# Side-chain chemistry at an antibody interface with MLP328

A site built from β-strands and their neighboring loops and helices asks a binder to cover nonpolar side chains while satisfying the charged groups and backbone atoms between them. MLP-like protein 328 (MLP328) of Arabidopsis thaliana poses this problem to the antibody Fv examined here. All structures and binding effects described are computed, and none is an experimental observation.

Target sequence: MATSGTYVTEVPLKGSAEKHYKRWRSENHLFPDAIGHHIQGVTIHDGEWDSHGAIKIWNYTCDGKPEVFKERREIDDENMAVTFRGLEGHVMEQLKVYDVIFQFIQKSPDDIICKITMIWEKQNDDMPEPSNYMKFVKSLAADMDDHVLKA

Starting design: VH: EVQLVQSGAEVKKPGSSVKVSCKASGGTFSSYAIGWVRQAPGQGLEWMGGIIPIFGTADYAQKFQGRVTITADESTTTAYMELSGLTSDDTAVYYCAREGDYWYGMDVWGQGTTVTVSS VL: EIVLTQSPDFQSVTPKEKVTITCRASQSIGSSLHWYQQKPDQPPKLLIKYASQSFSGVPSRFSGSGSGTDFTLTINGLEAEDAGTYYCHQSSSYPYTFGPGTKVDIK

Predicted starting complex, target first:
């Protein structure tokens, strides 16, 4: 079993890459209303909602278990990409590296993809690969789709 | 059902420290924020700081930075708040409170601990 | 740090009448605004979470609205047991902060 790796997947979405990017880049306070069965809360620990280098705390339910996660984000407006770099949380007990990149790419006037890249390294060889977290973040992107279209 | 039970009332001299405990029962302790909120007589609520036990580090309101230490012990499901350099302005009721299952607001509160600072 | 203000500071209200309390944030907090009721010598009790969501067991006469910087708590048909002090609280960013409170008495 690999001790580190990179998962890459694409999630097809509808509408505007710019609006989807804005939601993930700047509007995380809207996540509990939109996808509250996944995300129950997001709190700014440091910075602003839209700041490069901001630190945010996420309260979420993954595989029926409530978890908490602290991340520092990096914003890349040129590529419409936001990176969540893992700092602390339940996921960090399994992984010592956990970085998730969400990039929004316009394919046609009404069709976009969200390219999700997860860079990870296990805490030790006995830990599972983070396939459950990849499934989780894919579900976030897919389920947010309807709520961005309505905005 | 989650409950928070705090340690008893204290009378302290200026310049001393006080440490208040907050024991949680029921629910998951490690992933929920425990906050400390005080209320001086006849005054409003003031957030002092908080901790998410799995993180192991606390965050503090600027007013209390350097005087307050907040900790959590997962093995006893107990959070602690220690305030040093006490003055008469620190006379208050001190509450611990926890965000509930939905992580929106503080849905469980301890009964409060009265701290009186007098010469 | 986000400052919350409340209006009015105090209301004396006839039973069965409507009470309106406002909370204003110094910057946008989305919907991360919560309302508490506190009676004398008791800890606060959560009434409304996330601007408009009623907490379990809260009577239907209590409702919340607003987003961004302006929020309202409404008691639609005040009852004697509703006397107390009402606080707003933001969880949008650390440090968390509370409004100064609105005292509601029965006339």
């Amino acid at each position: 079993m690999a001790t580190s790796g990179t998962y890459v997947t694409e999630v097809p979405l509808k509408g505007s890459a710019e609006k989807h990017y804005k939601r993930w880049r700047s509007e995380n306070h809207l996540f509990p209303d939109a996808i509250g069965h996944h995300i129950q809360g997001v709190t700014i620990h440091d910075g602003e909602w839209d700041s490069h280098g901001a630190i945010k705390i996420w309260n979420y339910t993954c595989d029926g278990k409530p978890e908490v996660f602290k991340e520092r984000r990096e914003i890349d407006d040129e590529n419409m990409a936001v990176t969540f770099r893992g700092l602390e949380g339940h996921v960090m007990e399994q992984l010592k590296v956990y970085d998730v990149i969400f990039q929004f790419i316009q394919k046609s006037p009404d069709d976009i993809i969200c390219k999700i890249t997860m860079i990870w390294e296990k805490q030790n060889d006995d830990m599972p690969e983070p396939s459950n977290y990849m499934k989780f973040v894919k579900s976030l992107a897919a389920d947010m789709d309807d709520h961005v279209l309505k905005a | 059902e989650v409950q928070l039970v705090q340690s008893g009332a204290e009378v302290k001299k200026p310049g001393s420290s006080v440490k208040v405990s907050c024991k949680a029962s029921g629910g998951t302790f490690s992933s929920y924020a425990i906050g400390w909120v005080r209320q001086a007589p006849g005054q409003g609520l003031e957030w002092m700081g908080g901790i998410i036990p799995i993180f192991g580090t606390a965050d503090y309101a600027q007013k209390f930075q350097g005087r307050v230490t907040i900790t959590a012990d997962e093995s006893t499901t107990t959070a602690y708040m220690e305030l040093s350099g006490l003055t008469s302005d620190d006379t208050a009721v001190y509450y611990c409170a926890r965000e509930g299952d939905y992580w929106y607001g503080m849905d469980v509160w301890g009964q409060g601990t009265t701290v009186t600072v007098s010469s | 740090e986000i400052v919350l203000t409340q209006s009015p500071d105090f209301q004396s209200v006839t039973p069965k009448e409507k009470v309106t309390i406002t909370c204003r944030a110094s910057q946008s907090i989305g919907s991360s605004l919560h309302w508490y009721q506190q009676k004398p010598d008791q800890p606060p009790k959560l009434l409304i979470k996330y601007a408009s969501q009623s907490f379990s067991g809260v009577p239907s006469r209590f409702s919340g609205s607003g987003s961004g910087t302006d929020f309202t708590l409404t008691i639609n048909g005040l009852e004697a047991e509703d006397a107390g002090t009402y606080y707003c609280h933001q969880s949008s960013s650390y440090p968390y902060t509370f409004g100064p409170g609105t005292k509601v008495d029965i006339k």

The prefixes H: and L: mark the antibody's heavy and light chains, and unprefixed residues belong to the target. Numbering is sequential along each chain. Each step modifies the working design, the best one so far, and is compared with it.

## CDR-L3 and the Thr43–His45 strand

Step 1 combines L:S92Y and L:Y94L. Both original residues form backbone-to-backbone hydrogen bonds with Ile44, and L:Tyr94 also lies against Thr43, His45 and Ile57. The pair is strongly disfavored by the calculation and is dropped. No reliable binding geometry emerges, so contacts cannot explain the loss.

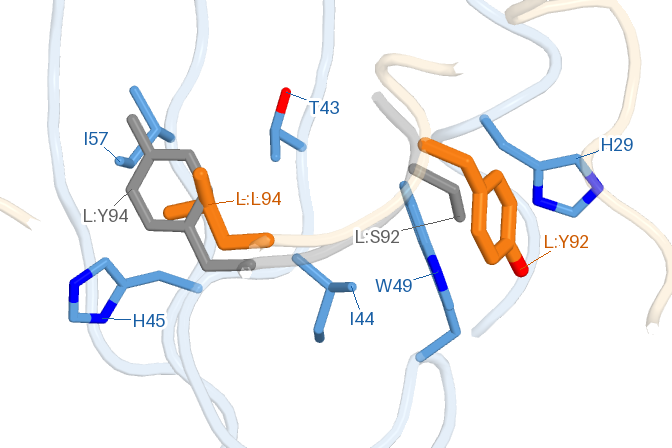
L:S92Y and L:Y94L near Thr43, Ile44 and His45, with old side chains in gray, new ones in orange and target residues in blue. Each close-up shows one of several predicted models, with close polar atoms joined by dashes; the text goes by what most predictions agree on, which may be fewer bonds.

Step 2 joins L:Y94L to H:S30R and L:S32Y. H:Ser30 only grazes His90, and L:Ser32 has no stable contact. The prediction is essentially unchanged, and the starting design stays. H:Arg30 forms a salt bridge with Glu93, while L:Tyr32 meets His29, Trp49 and the Val42 backbone. These gains may be offset by packing lost at L:94, H:Ile52 and L:Tyr50. Since leucine is tolerated here, L:S92Y is the likelier cause of the loss in step 1.

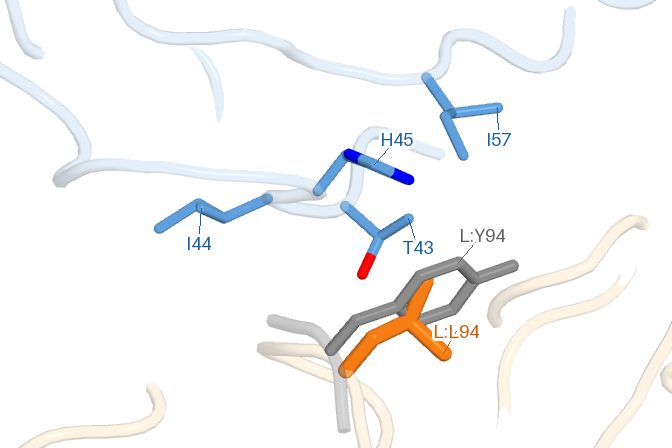
L:Y94L beside Thr43, Ile44, His45 and Ile57.

Step 3 makes L:Y94L with H:Y102W and H:W103R in CDR-H3, where H:Tyr102 brushes Gln40 and H:Trp103 rests on Asn59. The variant comes out about level and is not kept. H:Trp102 packs against Gln40 and L:Leu94 against His45, but H:Arg103 finds no steady partner, so gains and losses may cancel.

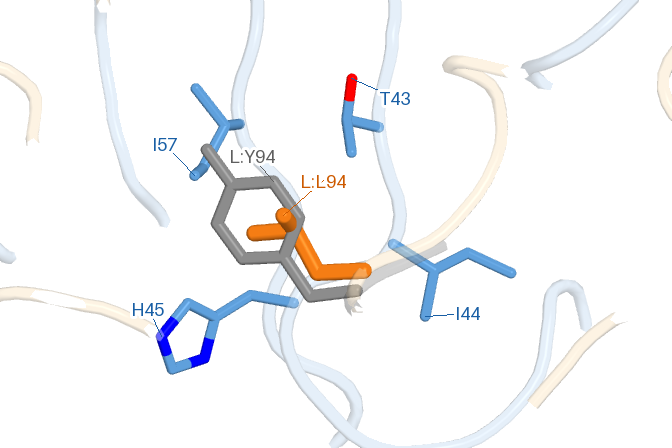
L:Y94L with Thr43, Ile44, His45 and Ile57.

Step 4 pairs L:Y94L with L:S93R, replacing a serine that lies against Ile44. This variant is predicted to bind better and becomes the working design. L:Arg93 keeps the Ile44 contact and reaches the adjoining loop, hydrogen-bonding to the Gly47 backbone and forming a salt bridge with Glu48. L:Leu94 retains the backbone bond to Ile44. The arginine's reach and charge plausibly help, although neither replacement is tested alone.

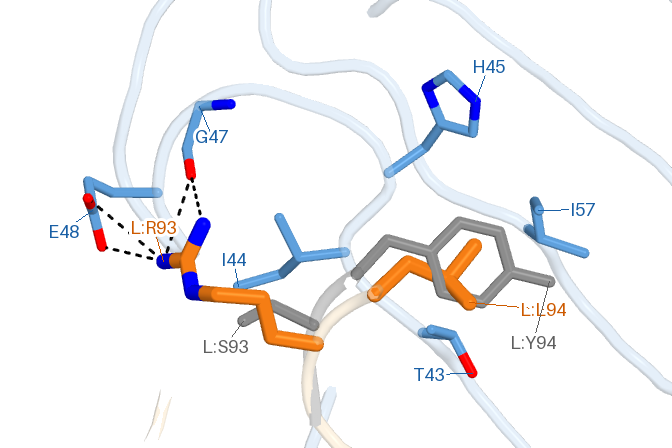
L:S93R and L:Y94L near Ile44, His45, Gly47 and Glu48.

Step 5 combines H:D101Y, at an aspartate that skims Pro66, with L:R93S, at the arginine that engages Gly47 and Glu48. The result is inferior by the score and is discarded. H:Tyr101 packs against Pro66, but L:Ser93 only grazes Thr43 and Ile44. The added ring apparently does not repay the lost polar bonds.

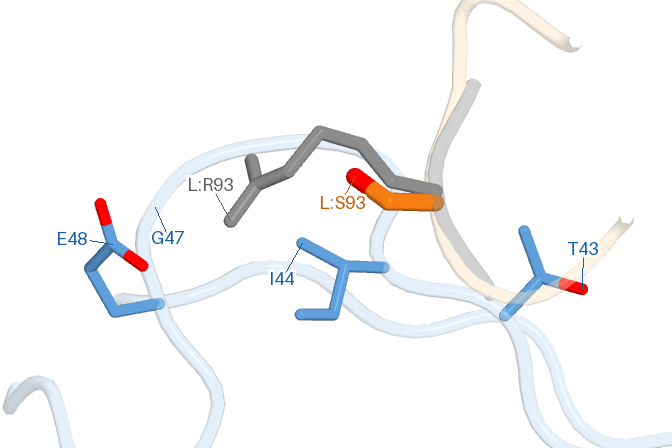
L:R93S beside Thr43, Ile44, Gly47 and Glu48.

## CDR-H1, CDR-H2 and the surface around His90

Step 6 makes H:F55Y together with L:R93S. H:Phe55, in CDR-H2, sits among Ile57, Val68, Lys70, Glu88 and Gly89. The variant comes out far behind in the prediction and is dropped. It has no dependable pose. One possibility is that the site offers a hydroxyl neither room nor a partner, a cost added to losing L:Arg93.

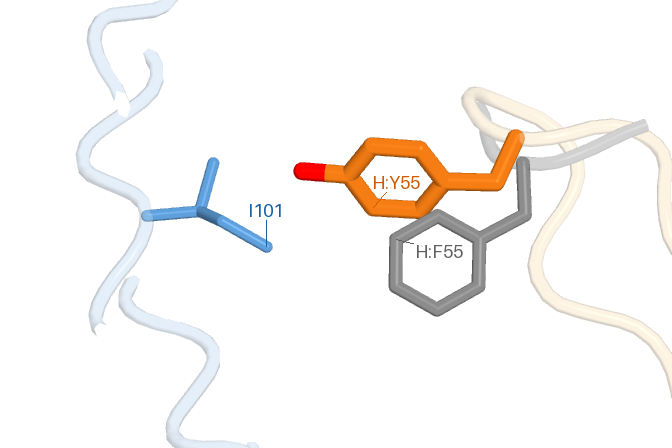
H:F55Y with target Ile101, the earlier binder superimposed on the new pose.

Step 7 changes the same phenylalanine by H:F55W, again with L:R93S. This pair is predicted to bind much worse and is not retained. The pose is again uncertain. Tyrosine and tryptophan are both larger than phenylalanine, which suggests limited space, though the accompanying reversion clouds the comparison.

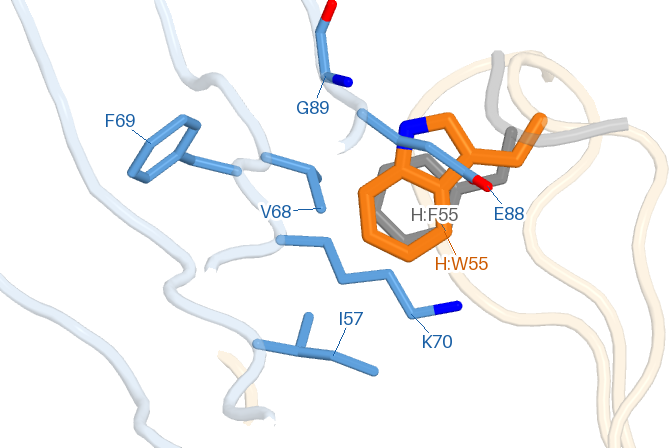
H:F55W among Ile57, Val68, Phe69, Lys70, Glu88 and Gly89.

Step 8 couples L:R93S with H:S30R, at the CDR-H1 serine bordering His90. The calculation shows no clear preference, so the working design stands. H:Arg30 pairs with Glu93 as the bridge to Glu48 disappears, and H:Tyr104 gains contact with Pro32. One salt bridge may roughly substitute for the other.

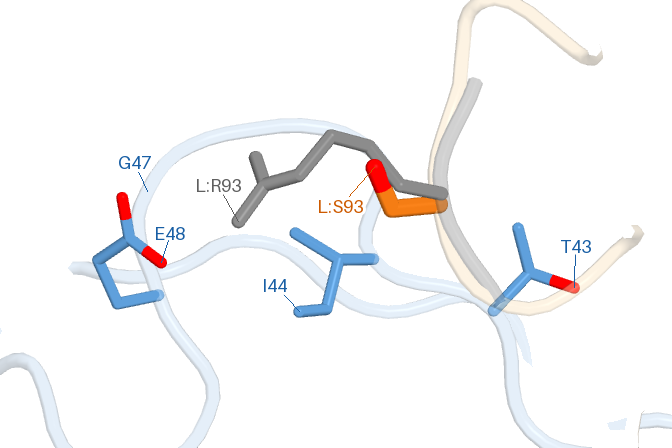
L:R93S near Ile44, Gly47 and Glu48.

Step 9 combines L:R93S with H:I54F, where the isoleucine lies against His90 and Glu93. The variant is far inferior by the score and is set aside. It cannot be placed with confidence, but a rigid ring may fit poorly where a smaller, branched side chain sits. Because L:R93S has milder outcomes in steps 5 and 8, the CDR-H2 replacements probably drive the large losses in steps 6, 7 and 9.

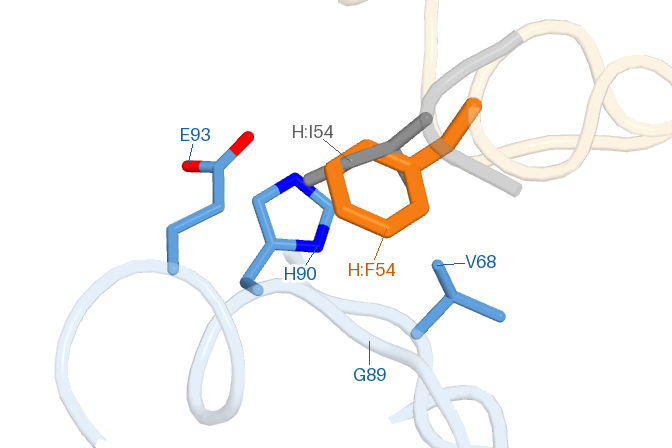
H:I54F near Val68, Gly89, His90 and Glu93.

## The central strands and their flanks

Step 10 introduces H:S30R, H:G35S, H:G50W and L:S32Y. H:Ser30 brushes His90, and the other original residues make no lasting contact. The set is favored by the calculation and is carried forward. H:Arg30 bridges to Glu93, now with L:Arg93 also present, and L:Tyr32 hydrogen-bonds to the Val42 backbone. H:Trp50 lightly meets Thr43 and Ile57, while H:Ser35 stays out of contact. Elsewhere, hydrogen bonds to Asn59 and Gln40 appear. The wider polar network may explain the gain, but no single replacement can be credited.

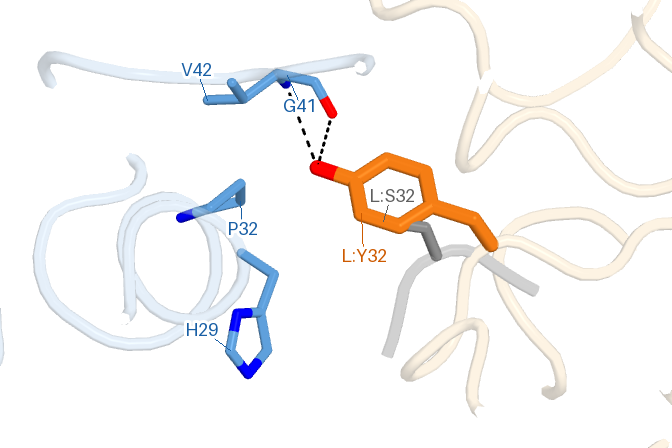
L:S32Y beside His29, Pro32, Gly41 and Val42.

Step 11 makes H:S35G and H:E99F, at positions without steady target contact. Predicted binding is about the same, and neither is adopted. The new residues also make no stable contact, and a backbone hydrogen bond to Asn59 shifts from H:Asp101 to H:Tyr102.

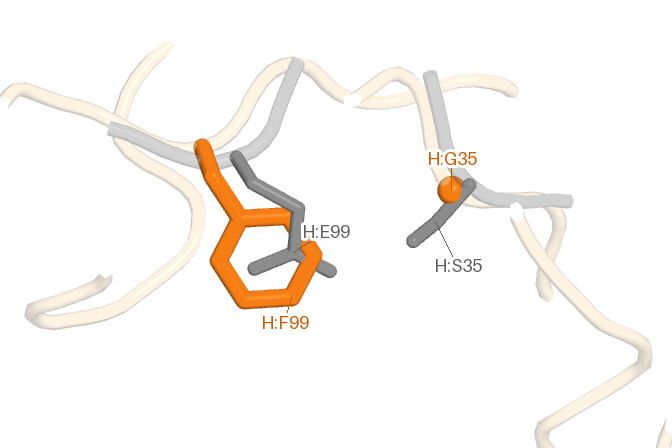
H:S35G and H:E99F, with no target residue close enough to draw.

Step 12 combines H:I54E, H:F55K and L:R93M. The heavy-chain pair covers the patch that includes Val68, Phe69 and His90, while the arginine engages Thr43, Ile44, Gly47 and Glu48. The variant falls far behind in the prediction and is rejected. No trustworthy pose results. Burying charges in place of hydrophobic side chains is probably costly, and methionine cannot form the salt bridge.

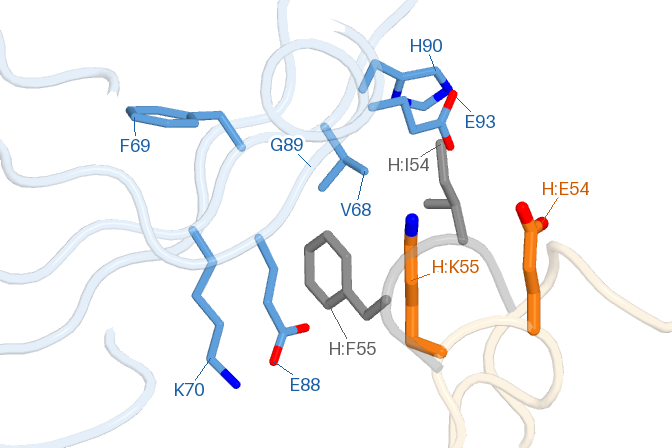
H:I54E and H:F55K near Val68, Lys70, Glu88, His90 and Glu93.

## CDR-H3 and the region of Asn59

Step 13 makes H:S35G, H:E99Y, H:D101S and L:S31R. Of the original residues, only H:Asp101 has a steady contact, a bond from its backbone to Asn59. The combination is superior by the score and becomes the working design. H:Ser101 merely grazes Gln40 and Asn59, L:Arg31 grazes Asp33, and the other two have no stable partner. These contacts do not explain the gain.

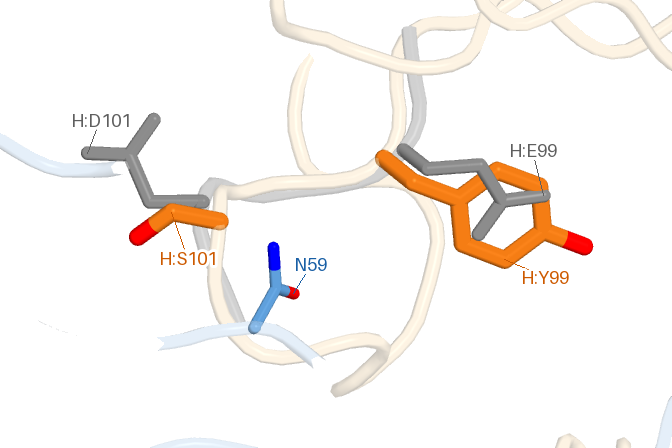
H:D101S and H:E99Y with Asn59.

Step 14 pairs H:R98K, at a noncontacting position, with H:W103R. H:Trp103 now spans Gly41, Val42, Thr43, Ile57, Asn59 and Val68. The pair is disfavored by the calculation and is not kept. H:Arg103 touches and hydrogen-bonds to Asn59 alone, probably a poor exchange for the broad indole face. The tryptophan has less contact to lose in step 3, which may be why that variant holds level.

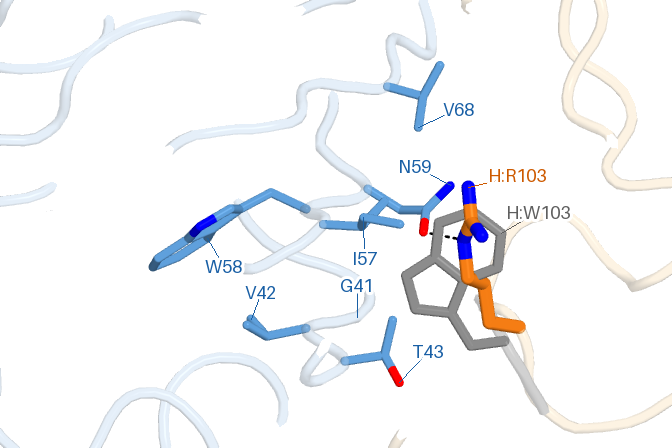
H:W103R against Gly41, Val42, Thr43, Ile57, Trp58, Asn59 and Val68.

Step 15 applies H:G27Y and H:S101D. The glycine has no steady contact, and the serine skims Gln40 and Asn59. The prediction hardly moves, leaving the working design in place. H:Tyr27 gains no partner and H:Asp101 only brushes Asn59, suggesting that H:D101S alone does not account for step 13.

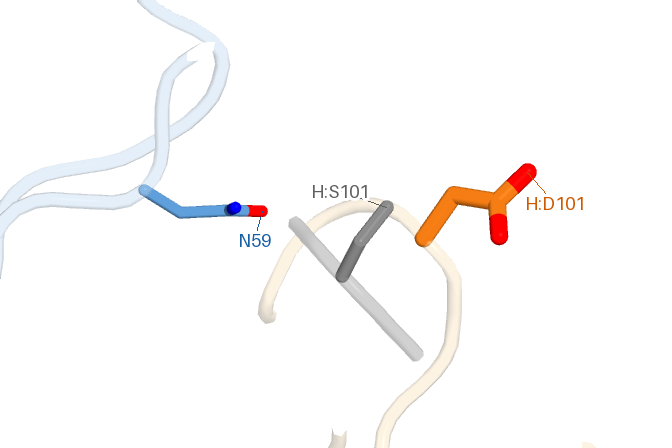
H:S101D beside Asn59.

## CDR-H1, CDR-L1 and the rim

Step 16 combines H:S31T, H:Y102S and L:G30Y. H:Ser31 hydrogen-bonds to His90, H:Tyr102 rests on Gln40, and L:Gly30 lacks a stable contact. The variant comes out ahead in the prediction, and all three replacements are retained. H:Thr31 keeps the hydrogen bond and, with its extra methyl group, packs against Glu67 and His90. L:Tyr30 lies against His29 and Trp49, and L:Tyr32 and L:Ser92 also engage Trp49, whereas H:Ser102 makes only glancing contacts. Added packing on both flanks is a likely reason, though the contributions cannot be separated.

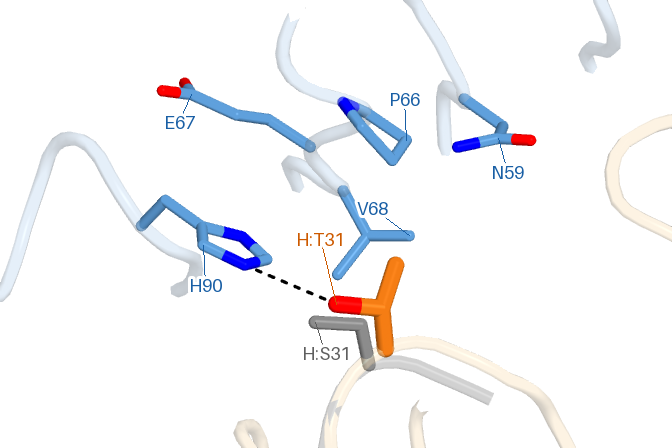
H:S31T near Pro66, Glu67, Val68 and His90.

Step 17 makes H:G27Y and L:R31K, where neither original residue now holds a steady contact. The result is about equal by the score and is not adopted. L:Lys31 forms a salt bridge with Asp33, but L:Tyr30 and L:Ser92 lose Trp49, perhaps cancelling the benefit. H:Tyr27 again has no partner.

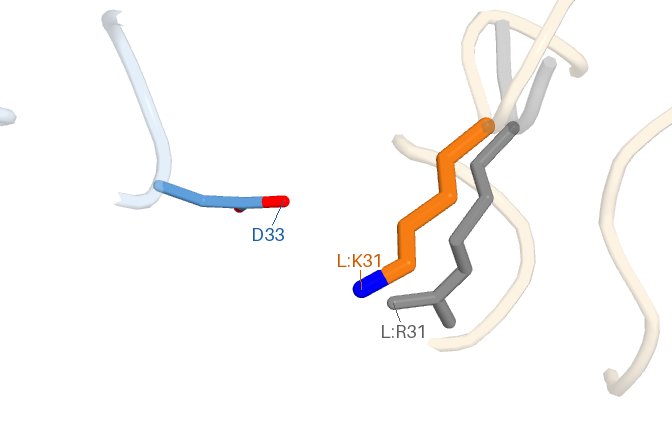
L:R31K beside Asp33.

## What the predictions favor at this site

The design from step 16 is the best overall. It has a confidently modelled interface and is predicted to bind far better than the start. It carries H:S30R, H:S31T, H:G50W, H:E99Y, H:D101S and H:Y102S, together with L:G30Y, L:S31R, L:S32Y, L:S93R and L:Y94L.

Final design: VH: EVQLVQSGAEVKKPGSSVKVSCKASGGTFRTYAIGWVRQAPGQGLEWMGWIIPIFGTADYAQKFQGRVTITADESTTTAYMELSGLTSDDTAVYYCARYGSSWYGMDVWGQGTTVTVSS VL: EIVLTQSPDFQSVTPKEKVTITCRASQSIYRYLHWYQQKPDQPPKLLIKYASQSFSGVPSRFSGSGSGTDFTLTINGLEAEDAGTYYCHQSSRLPYTFGPGTKVDIK

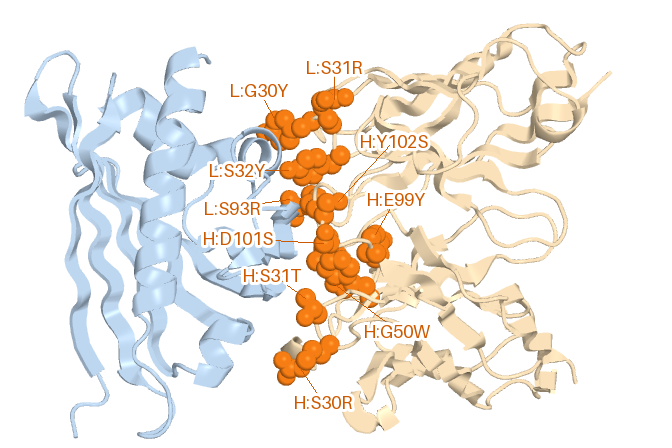
The final complex, with the target in pale blue, the binder in pale orange and side chains that differ from the start as orange spheres.

The predictions favor a closely fitted hydrophobic center: H:Ile54 against His90 and Glu93, H:Phe55 in the patch around Ile57 and Val68, and H:Trp103 across the strands bearing Val42 and Asn59. CDR-L3 adds backbone hydrogen bonds to Thr43 and Ile44, with a small serine at L:92, while H:Asp59 bonds to His45.

Around this center, the favored designs place arginines at H:30 and L:93, opposite Glu93 and Glu48. The best also has threonine at H:31 beside His90, tyrosines at L:30 and L:32 against His29 and Trp49, and L:Tyr50 on Asp33.

The calculations argue against larger or charged residues at H:54 and H:55, a bulky ring at L:92, arginine in place of a well-packed H:Trp103, and uncompensated loss of L:Arg93. Each of these lessons is inferred from combined replacements, and several steps show no predicted gain when a new contact arrives as others are lost.